Designing a helical minibinder for a carboxymuconolactone decarboxylase-like protein

How does a binder cover a surface where oily side chains lie among charged ones? Burying nonpolar groups is favorable, but taking water away from a charge has a cost. Our target, a bacterial carboxymuconolactone decarboxylase-like domain-containing protein, poses this problem at a mostly helical site that mixes methionines and phenylalanines with lysines and glutamates.

The target sequence: MYEMKNLTKFKKLGELAPEAFQGFMAFDEAAFKPGAIPLKYKELMAVAVALTTQCPYCIEIHATKARKAGATEQELAETTLVAAALRAGGAMTHGTHALE

The starting binder, 74 residues long: SLYEMIIRFFEDLLDVAKDMLERAIEDRDDPDRSPEEIAEAEAAIEHLEEAIEAFEEEIEETKRELAEEEAAAQ

Structure prediction before any mutation:
């Protein structure tokens, strides 16, 4: 059972491992800066990744950020189907290893 | 600094949680919602209000710790 308030424990993680935590935060901030790919699409990419890693917090956070950046429900639905297609495609591709 | 990054992290989460709360309230108040959907929205509101309070408390505590750290360094 995942409650969003449990993310307050990230403060303790940063206090116990400050160098690594600061590096991670800086990397994450840089990865999501708008650039050749506008922020909306970076957040939709993050939603697709989160759906395949099945991280509930990541899905909620990045879907919310995508909406704030202008993503529509249709764009989120299409993002979901792309993630699903790649998961299914992975199984199809690996299925060749199960056949003789 | 570490505390400055922690404060920024929680401020970002706070903004996200507030947007999620606004959406949950819209869902609760939508006259086309089923009783089950309304109950889910009400549970989400309570959950998000708890998270928002927790993030606000951590931000304020961390700001105090940052101020104490800066004062000790002077």
């Amino acid at each position: 059972m995942y409650e969003m308030k449990n993310l307050t424990k990230f403060k303790k993680l940063g206090e116990l491992a400050p160098e690594a935590f600061q590096g991670f935060m800086a990397f994450d901030e840089a990865a999501f800066k708008p650039g050749a790919i506008p922020l909306k699409y970076k957040e939709l990419m993050a939603v697709a990744v989160a759906l395949t890693t099945q991280c509930p917090y990541c899905i909620e956070i990045h879907a919310t950020k995508a909406r704030k950046a202008g993503a529509t429900e249709q764009e989120l639905a299409e993002t979901t189907l792309v993630a699903a297609a790649l998961r299914a495609g992975g199984a199809m591709t690996h299925g060749t290893h199960a056949l003789e | 600094s570490l505390y400055e990054m922690i404060i920024r992290f929680f401020e970002d989460l706070l903004d996200v949680a507030k947007d999620m709360l606004e959406r949950a309230i819209e869902d609760r108040d939508d006259p086309d919602r089923s009783p089950e959907e309304i109950a889910e929205a009400e549970a989400a509101i309570e959950h998000l209000e708890e998270a928002i309070e927790a993030f606000e408390e951590e931000i304020e505590e961390t700001k105090r710790e940052l101020a104490e750290e800066e004062a000790a360094a002077q």

The binder lays two helices against the site. Each step adds mutations to the running best and is compared with it. All structures and binding effects here are computed, not measured.

On the binder's first helix, F9 rests against target F10 and M25; on its second, F55 meets target M4, K5, L7 and T8. What do F9->S and F55->W do? Predicted affinity falls, so the start remains the running best. S9 hardly reaches its neighbors, while W55 keeps target M4 and L7 and hydrogen-bonds to the M4 backbone. Lost nonpolar packing at position 9 is a plausible cause, though tryptophan may contribute.

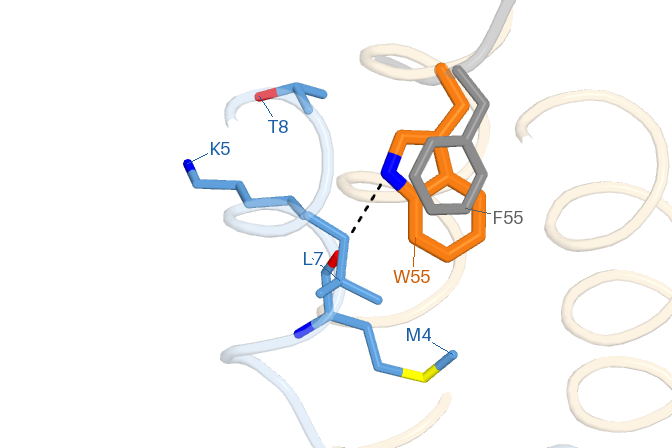
F55->W near target M4, K5, L7 and T8, with the old side chain gray, the new one orange and target residues blue. Throughout, dashed lines are the polar contacts of just the one model drawn; only those that persist from model to model count as bonds in the text.

Binder E50 forms a salt bridge with target K5 near target E3, and binder E58 touches target T8 and pairs with K11. How do E50->K and E58->Y fare? Predicted binding is greatly reduced, and both are dropped. The binder cannot be placed reliably, so charge repulsion or crowding by tyrosine is only a guess.

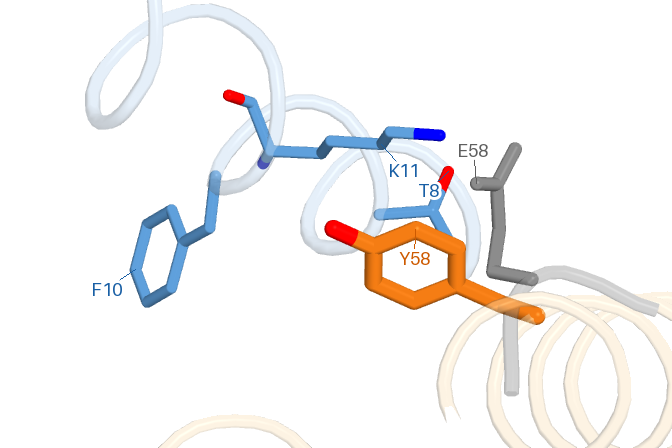
E58->Y with target T8, F10 and K11.

What about I6->Q and D19->K, where the isoleucine leans on target K11 and the aspartate pairs with target K68? This design is expected to be a far weaker binder and is set aside. No trustworthy arrangement emerges, although a lost nonpolar contact and a lysine facing another lysine are both suspects.

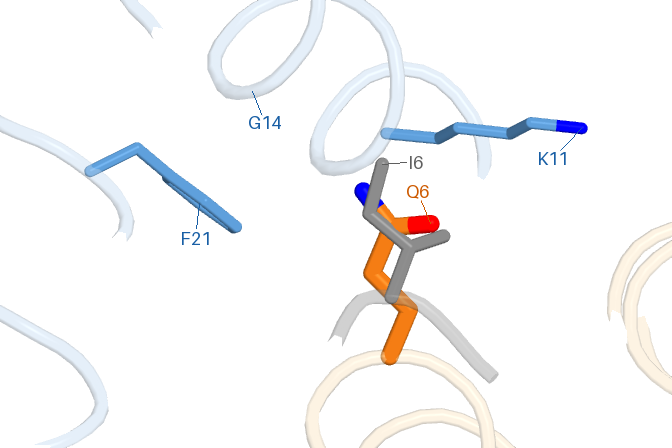
I6->Q with target K11, G14 and F21.

Binder F9 still lies against target F10 and M25, while binder L48 only grazes target M4. What follows from F9->M and L48->Y? Predicted affinity rises, giving a new running best. M9 keeps both partners and adds target F21, and Y48 settles against target M4 and hydrogen-bonds to E60. Flexible methionine may fit this nonpolar patch better than a rigid ring, and tyrosine may fill a gap, but their contributions cannot be separated.

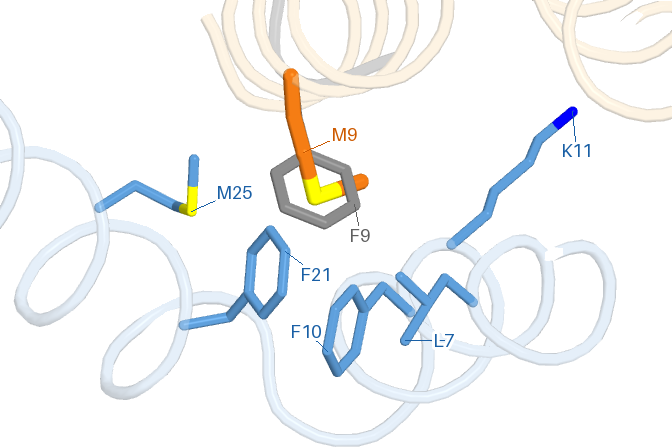
F9->M among target L7, F10, K11, F21 and M25.

Binder V16 now touches target M4, I61, T64 and K65. Binder H47 contacts target E3 and M4, hydrogen-bonding to the latter's backbone. Where do V16->T and H47->N lead? Predicted binding is improved, and both join the running best. T16 keeps target I61 and T64, N47 touches target M1 and hydrogen-bonds to the backbone of Y2 and M4, and binder M20 gains target M4, I61 and T64. The amide, both a donor and an acceptor, may suit that exposed backbone, though either mutation could be responsible.

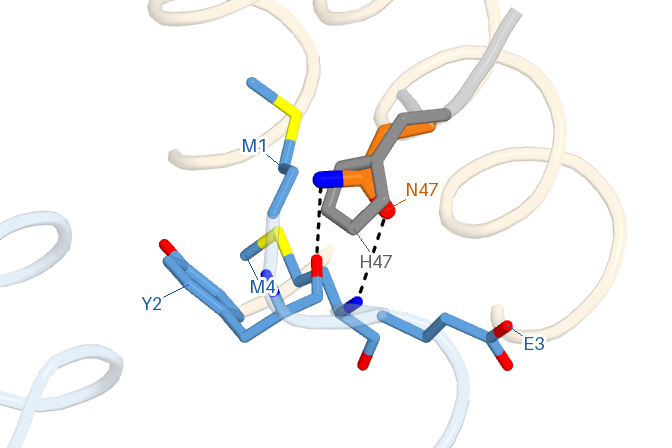
H47->N beside target M1, Y2, E3 and M4.

Binder Y3 brushes target E15, and binder E50 pairs with target K5. What happens with Y3->K and E50->Y? Predicted affinity falls, and neither is kept. K3 finds no lasting partner, and Y50 scarcely meets target K5. A salt bridge is gone, but the contacts do not establish that as the cause.

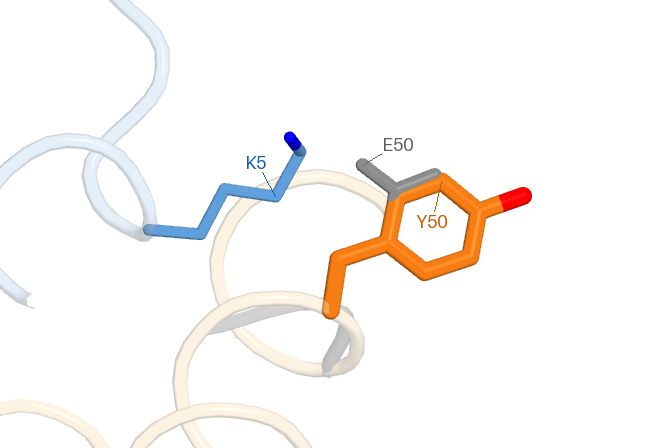
E50->Y beside target K5.

How about L2->N and I52->V, given that the leucine nestles among target G14, E15, F21 and Q22 while the isoleucine has no regular target partner? Predicted binding is reduced, so the running best stands. N2 hydrogen-bonds to target Q22 and the G14 backbone but lacks leucine's contact with F21. Polar bonds probably repay the lost packing poorly, although V52 could affect the binder's own fold.

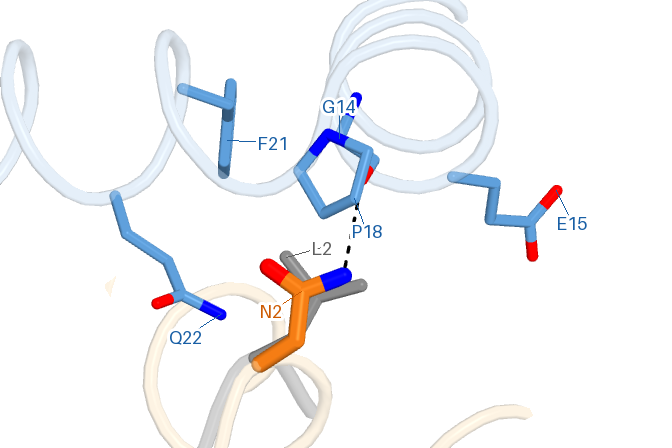
L2->N among target G14, E15, P18, F21 and Q22.

Binder A43 makes no consistent contact, and binder E61 just skims target K11. What do A43->V and E61->V bring? Predicted binding is essentially unchanged, and they are not retained. The valines only graze target M1 and K11 respectively, presumably burying too little surface to matter.

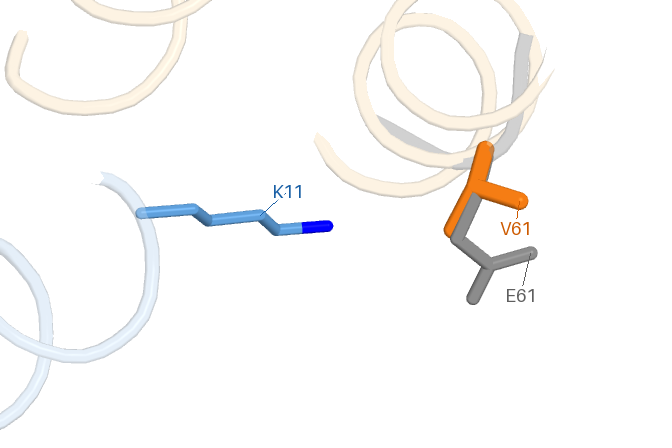
E61->V near target K11.

Return to binder L2, against target G14, E15, F21 and Q22, and consider binder A44, against target M1. What comes of L2->R and A44->Y? The result is expected to be a weaker binder and is discarded. R2 holds only target Q22, while Y44 loses target M1 and hardly reaches E60. This again suggests that position 2 prefers a nonpolar side chain, though the tyrosine may share the blame.

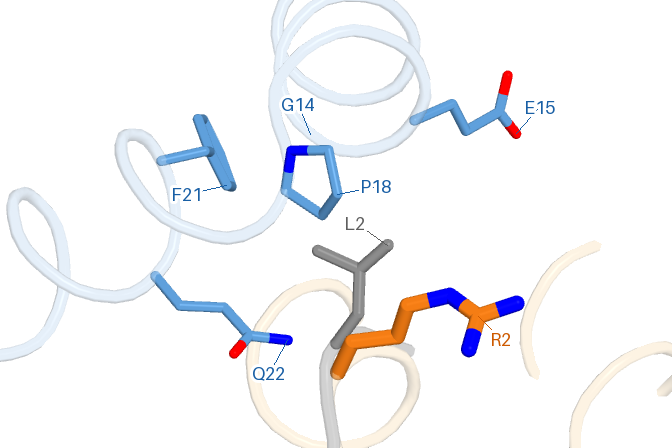
L2->R among target G14, E15, P18, F21 and Q22.

Binder A51 sits against target M4 and K5, and binder E65 pairs with target K11 close to E15. What of A51->G and E65->N? Predicted affinity holds about level, and the running best stays. G51 nearly loses contact, N65 hydrogen-bonds to target K11, and binder Y3 and A54 pick up target E15 and K5. Binder E50 also loses its salt bridge, so gains may offset losses, or that bridge may matter little.

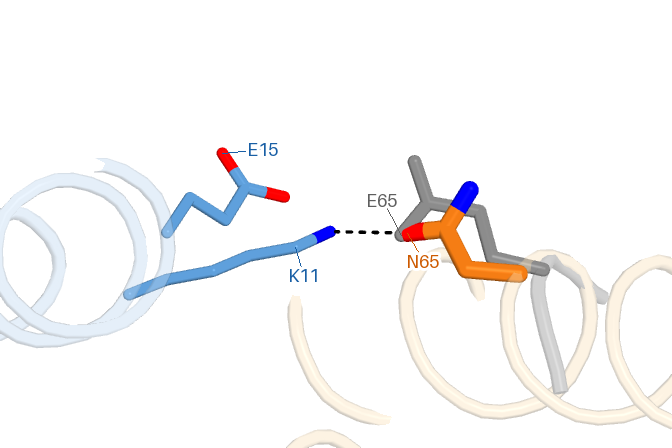
E65->N near target K11 and E15.

With binder I6 on target K11 and binder A17 on target M4, what should we expect from I6->K and A17->M? Predicted affinity falls sharply, and both are rejected. K6 shifts to target M25, while M17 still meets target M4. Binder L2 loses target G14 and F21, and binder L13 loses target L7. A charge at position 6 or extra bulk at 17 may unseat the first helix.

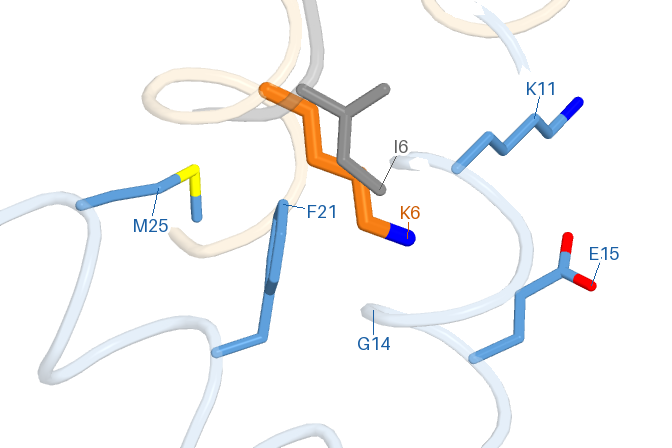
I6->K among target K11, G14, E15, F21 and M25.

Binder D19 and E58 form salt bridges with target K68 and K11 respectively. How does the design respond to D19->L and E58->Q? Predicted binding is about the same, and neither is adopted. Both bridges vanish, but L19 lies against target T64 and K68, and Q58 retains a contact with target T8. The earlier large losses involving these positions therefore probably reflect more than missing bridges.

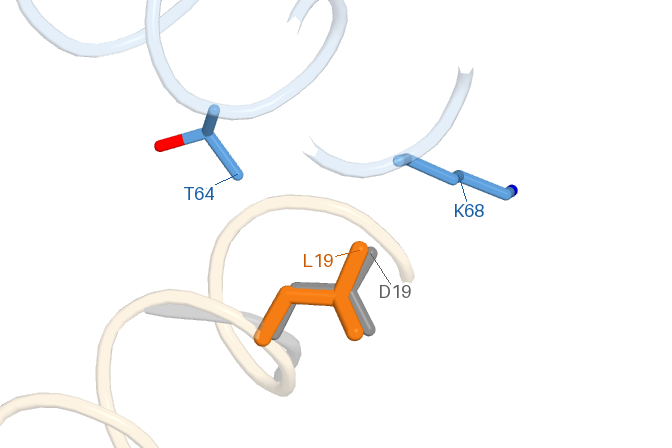
D19->L beside target T64 and K68.

Binder R23 pairs with target E73 but also presses against the like-charged target R67, and binder A44 touches target M1. What is the effect of R23->G and A44->T? Predicted affinity shows no real shift, leaving the running best in place. Neither new residue keeps a stable contact. Arginine's attraction and repulsion may roughly cancel.

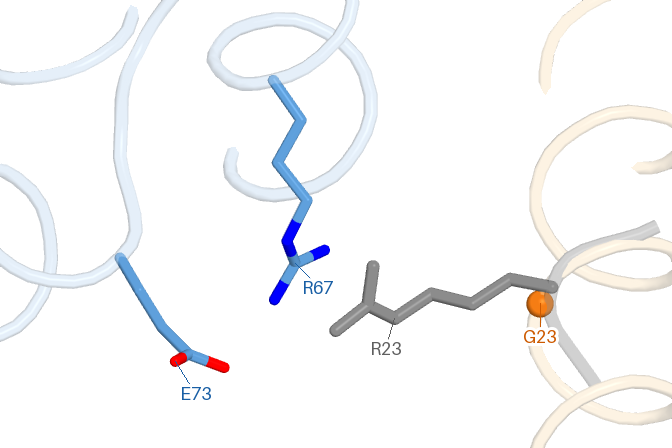
R23->G near target R67 and E73.

Binder F10 covers target T8 and K11, and binder T16 meets target I61 and T64. Which way do F10->N and T16->E move things? Predicted binding is reduced, and the pair is dropped. N10 only brushes target T8, while E16 trades threonine's partners for salt bridges with target K65 and K68. The new charge pairs apparently fail to make up for the packing lost at the two positions.

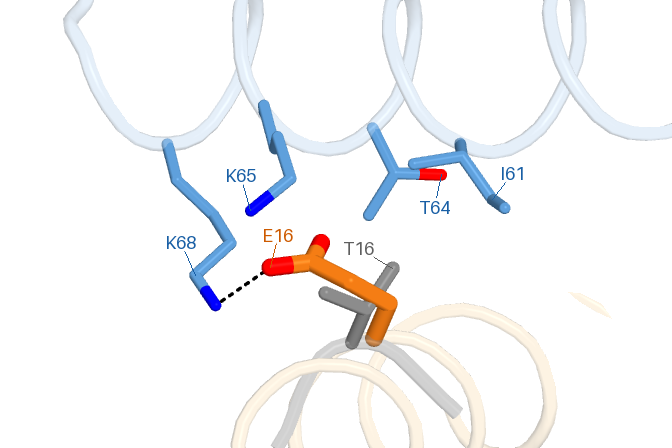
T16->E among target I61, T64, K65 and K68.

And E4->R with R8->L, when the glutamate has no persistent target contact and the arginine pairs with target E29? Predicted binding is effectively unchanged, and neither is carried forward. Neither R4 nor L8 engages the target steadily. The lost bridge seems to be worth little, perhaps because water competes for both charges.

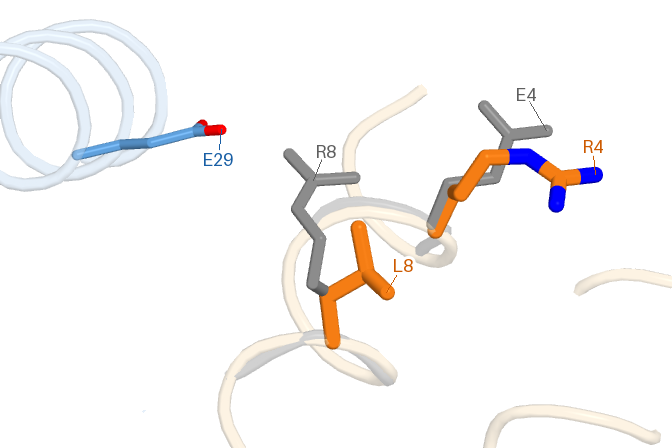
R8->L and E4->R with target E29.

Binder R23 lies by target R67 and E73, and binder Y48 touches target M4 and hydrogen-bonds to E60. What do R23->T and Y48->F yield? Predicted affinity stays roughly where it is, as does the running best. T23 loses contact, while F48 keeps target M4 without the hydrogen bond. The ring may thus matter more than the hydroxyl.

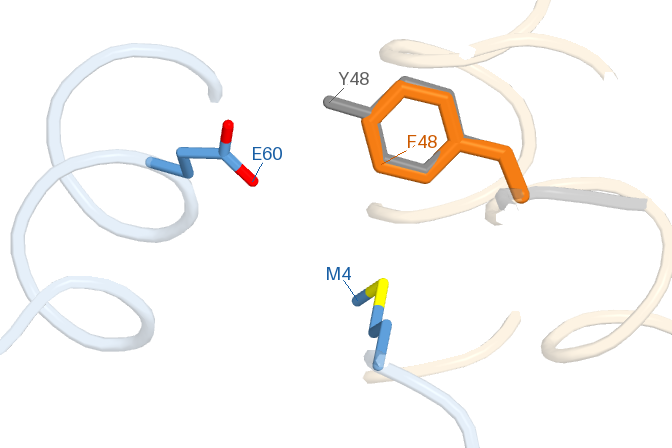
Y48->F beside target M4 and E60.

The best design overall carries F9->M, L48->Y, V16->T and H47->N. It is expected to be a much stronger binder than the start, and its interface is modelled with confidence.

Its sequence: SLYEMIIRMFEDLLDTAKDMLERAIEDRDDPDRSPEEIAEAEAAIENYEEAIEAFEEEIEETKRELAEEEAAAQ

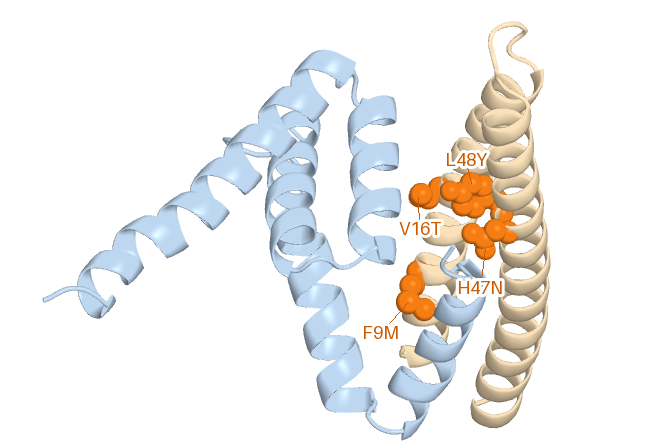
The final complex, with the target pale blue, the binder pale orange and side chains that differ from the start as orange spheres.

So what does this target want? Mutations come in pairs, so each preference is an inference. On the binder's first helix, the predictions favor nonpolar L2, I6, M9 and F10 against the target patch around F10, K11, F21 and M25, with compact T16 and flexible M20 over target I61 and T64. On the second, they favor an amide at 47 for the backbone of target Y2 and M4, and an aromatic ring at 48 against target M4.

The salt bridges from binder positions 8, 19, 23, 58 and 65 appear dispensable for predicted affinity. The predictions argue against polar or charged residues at binder positions 2, 6, 9 and 10, against lysines facing target K5 or K68, and against giving up close packing to gain a hydrogen bond or a charge pair.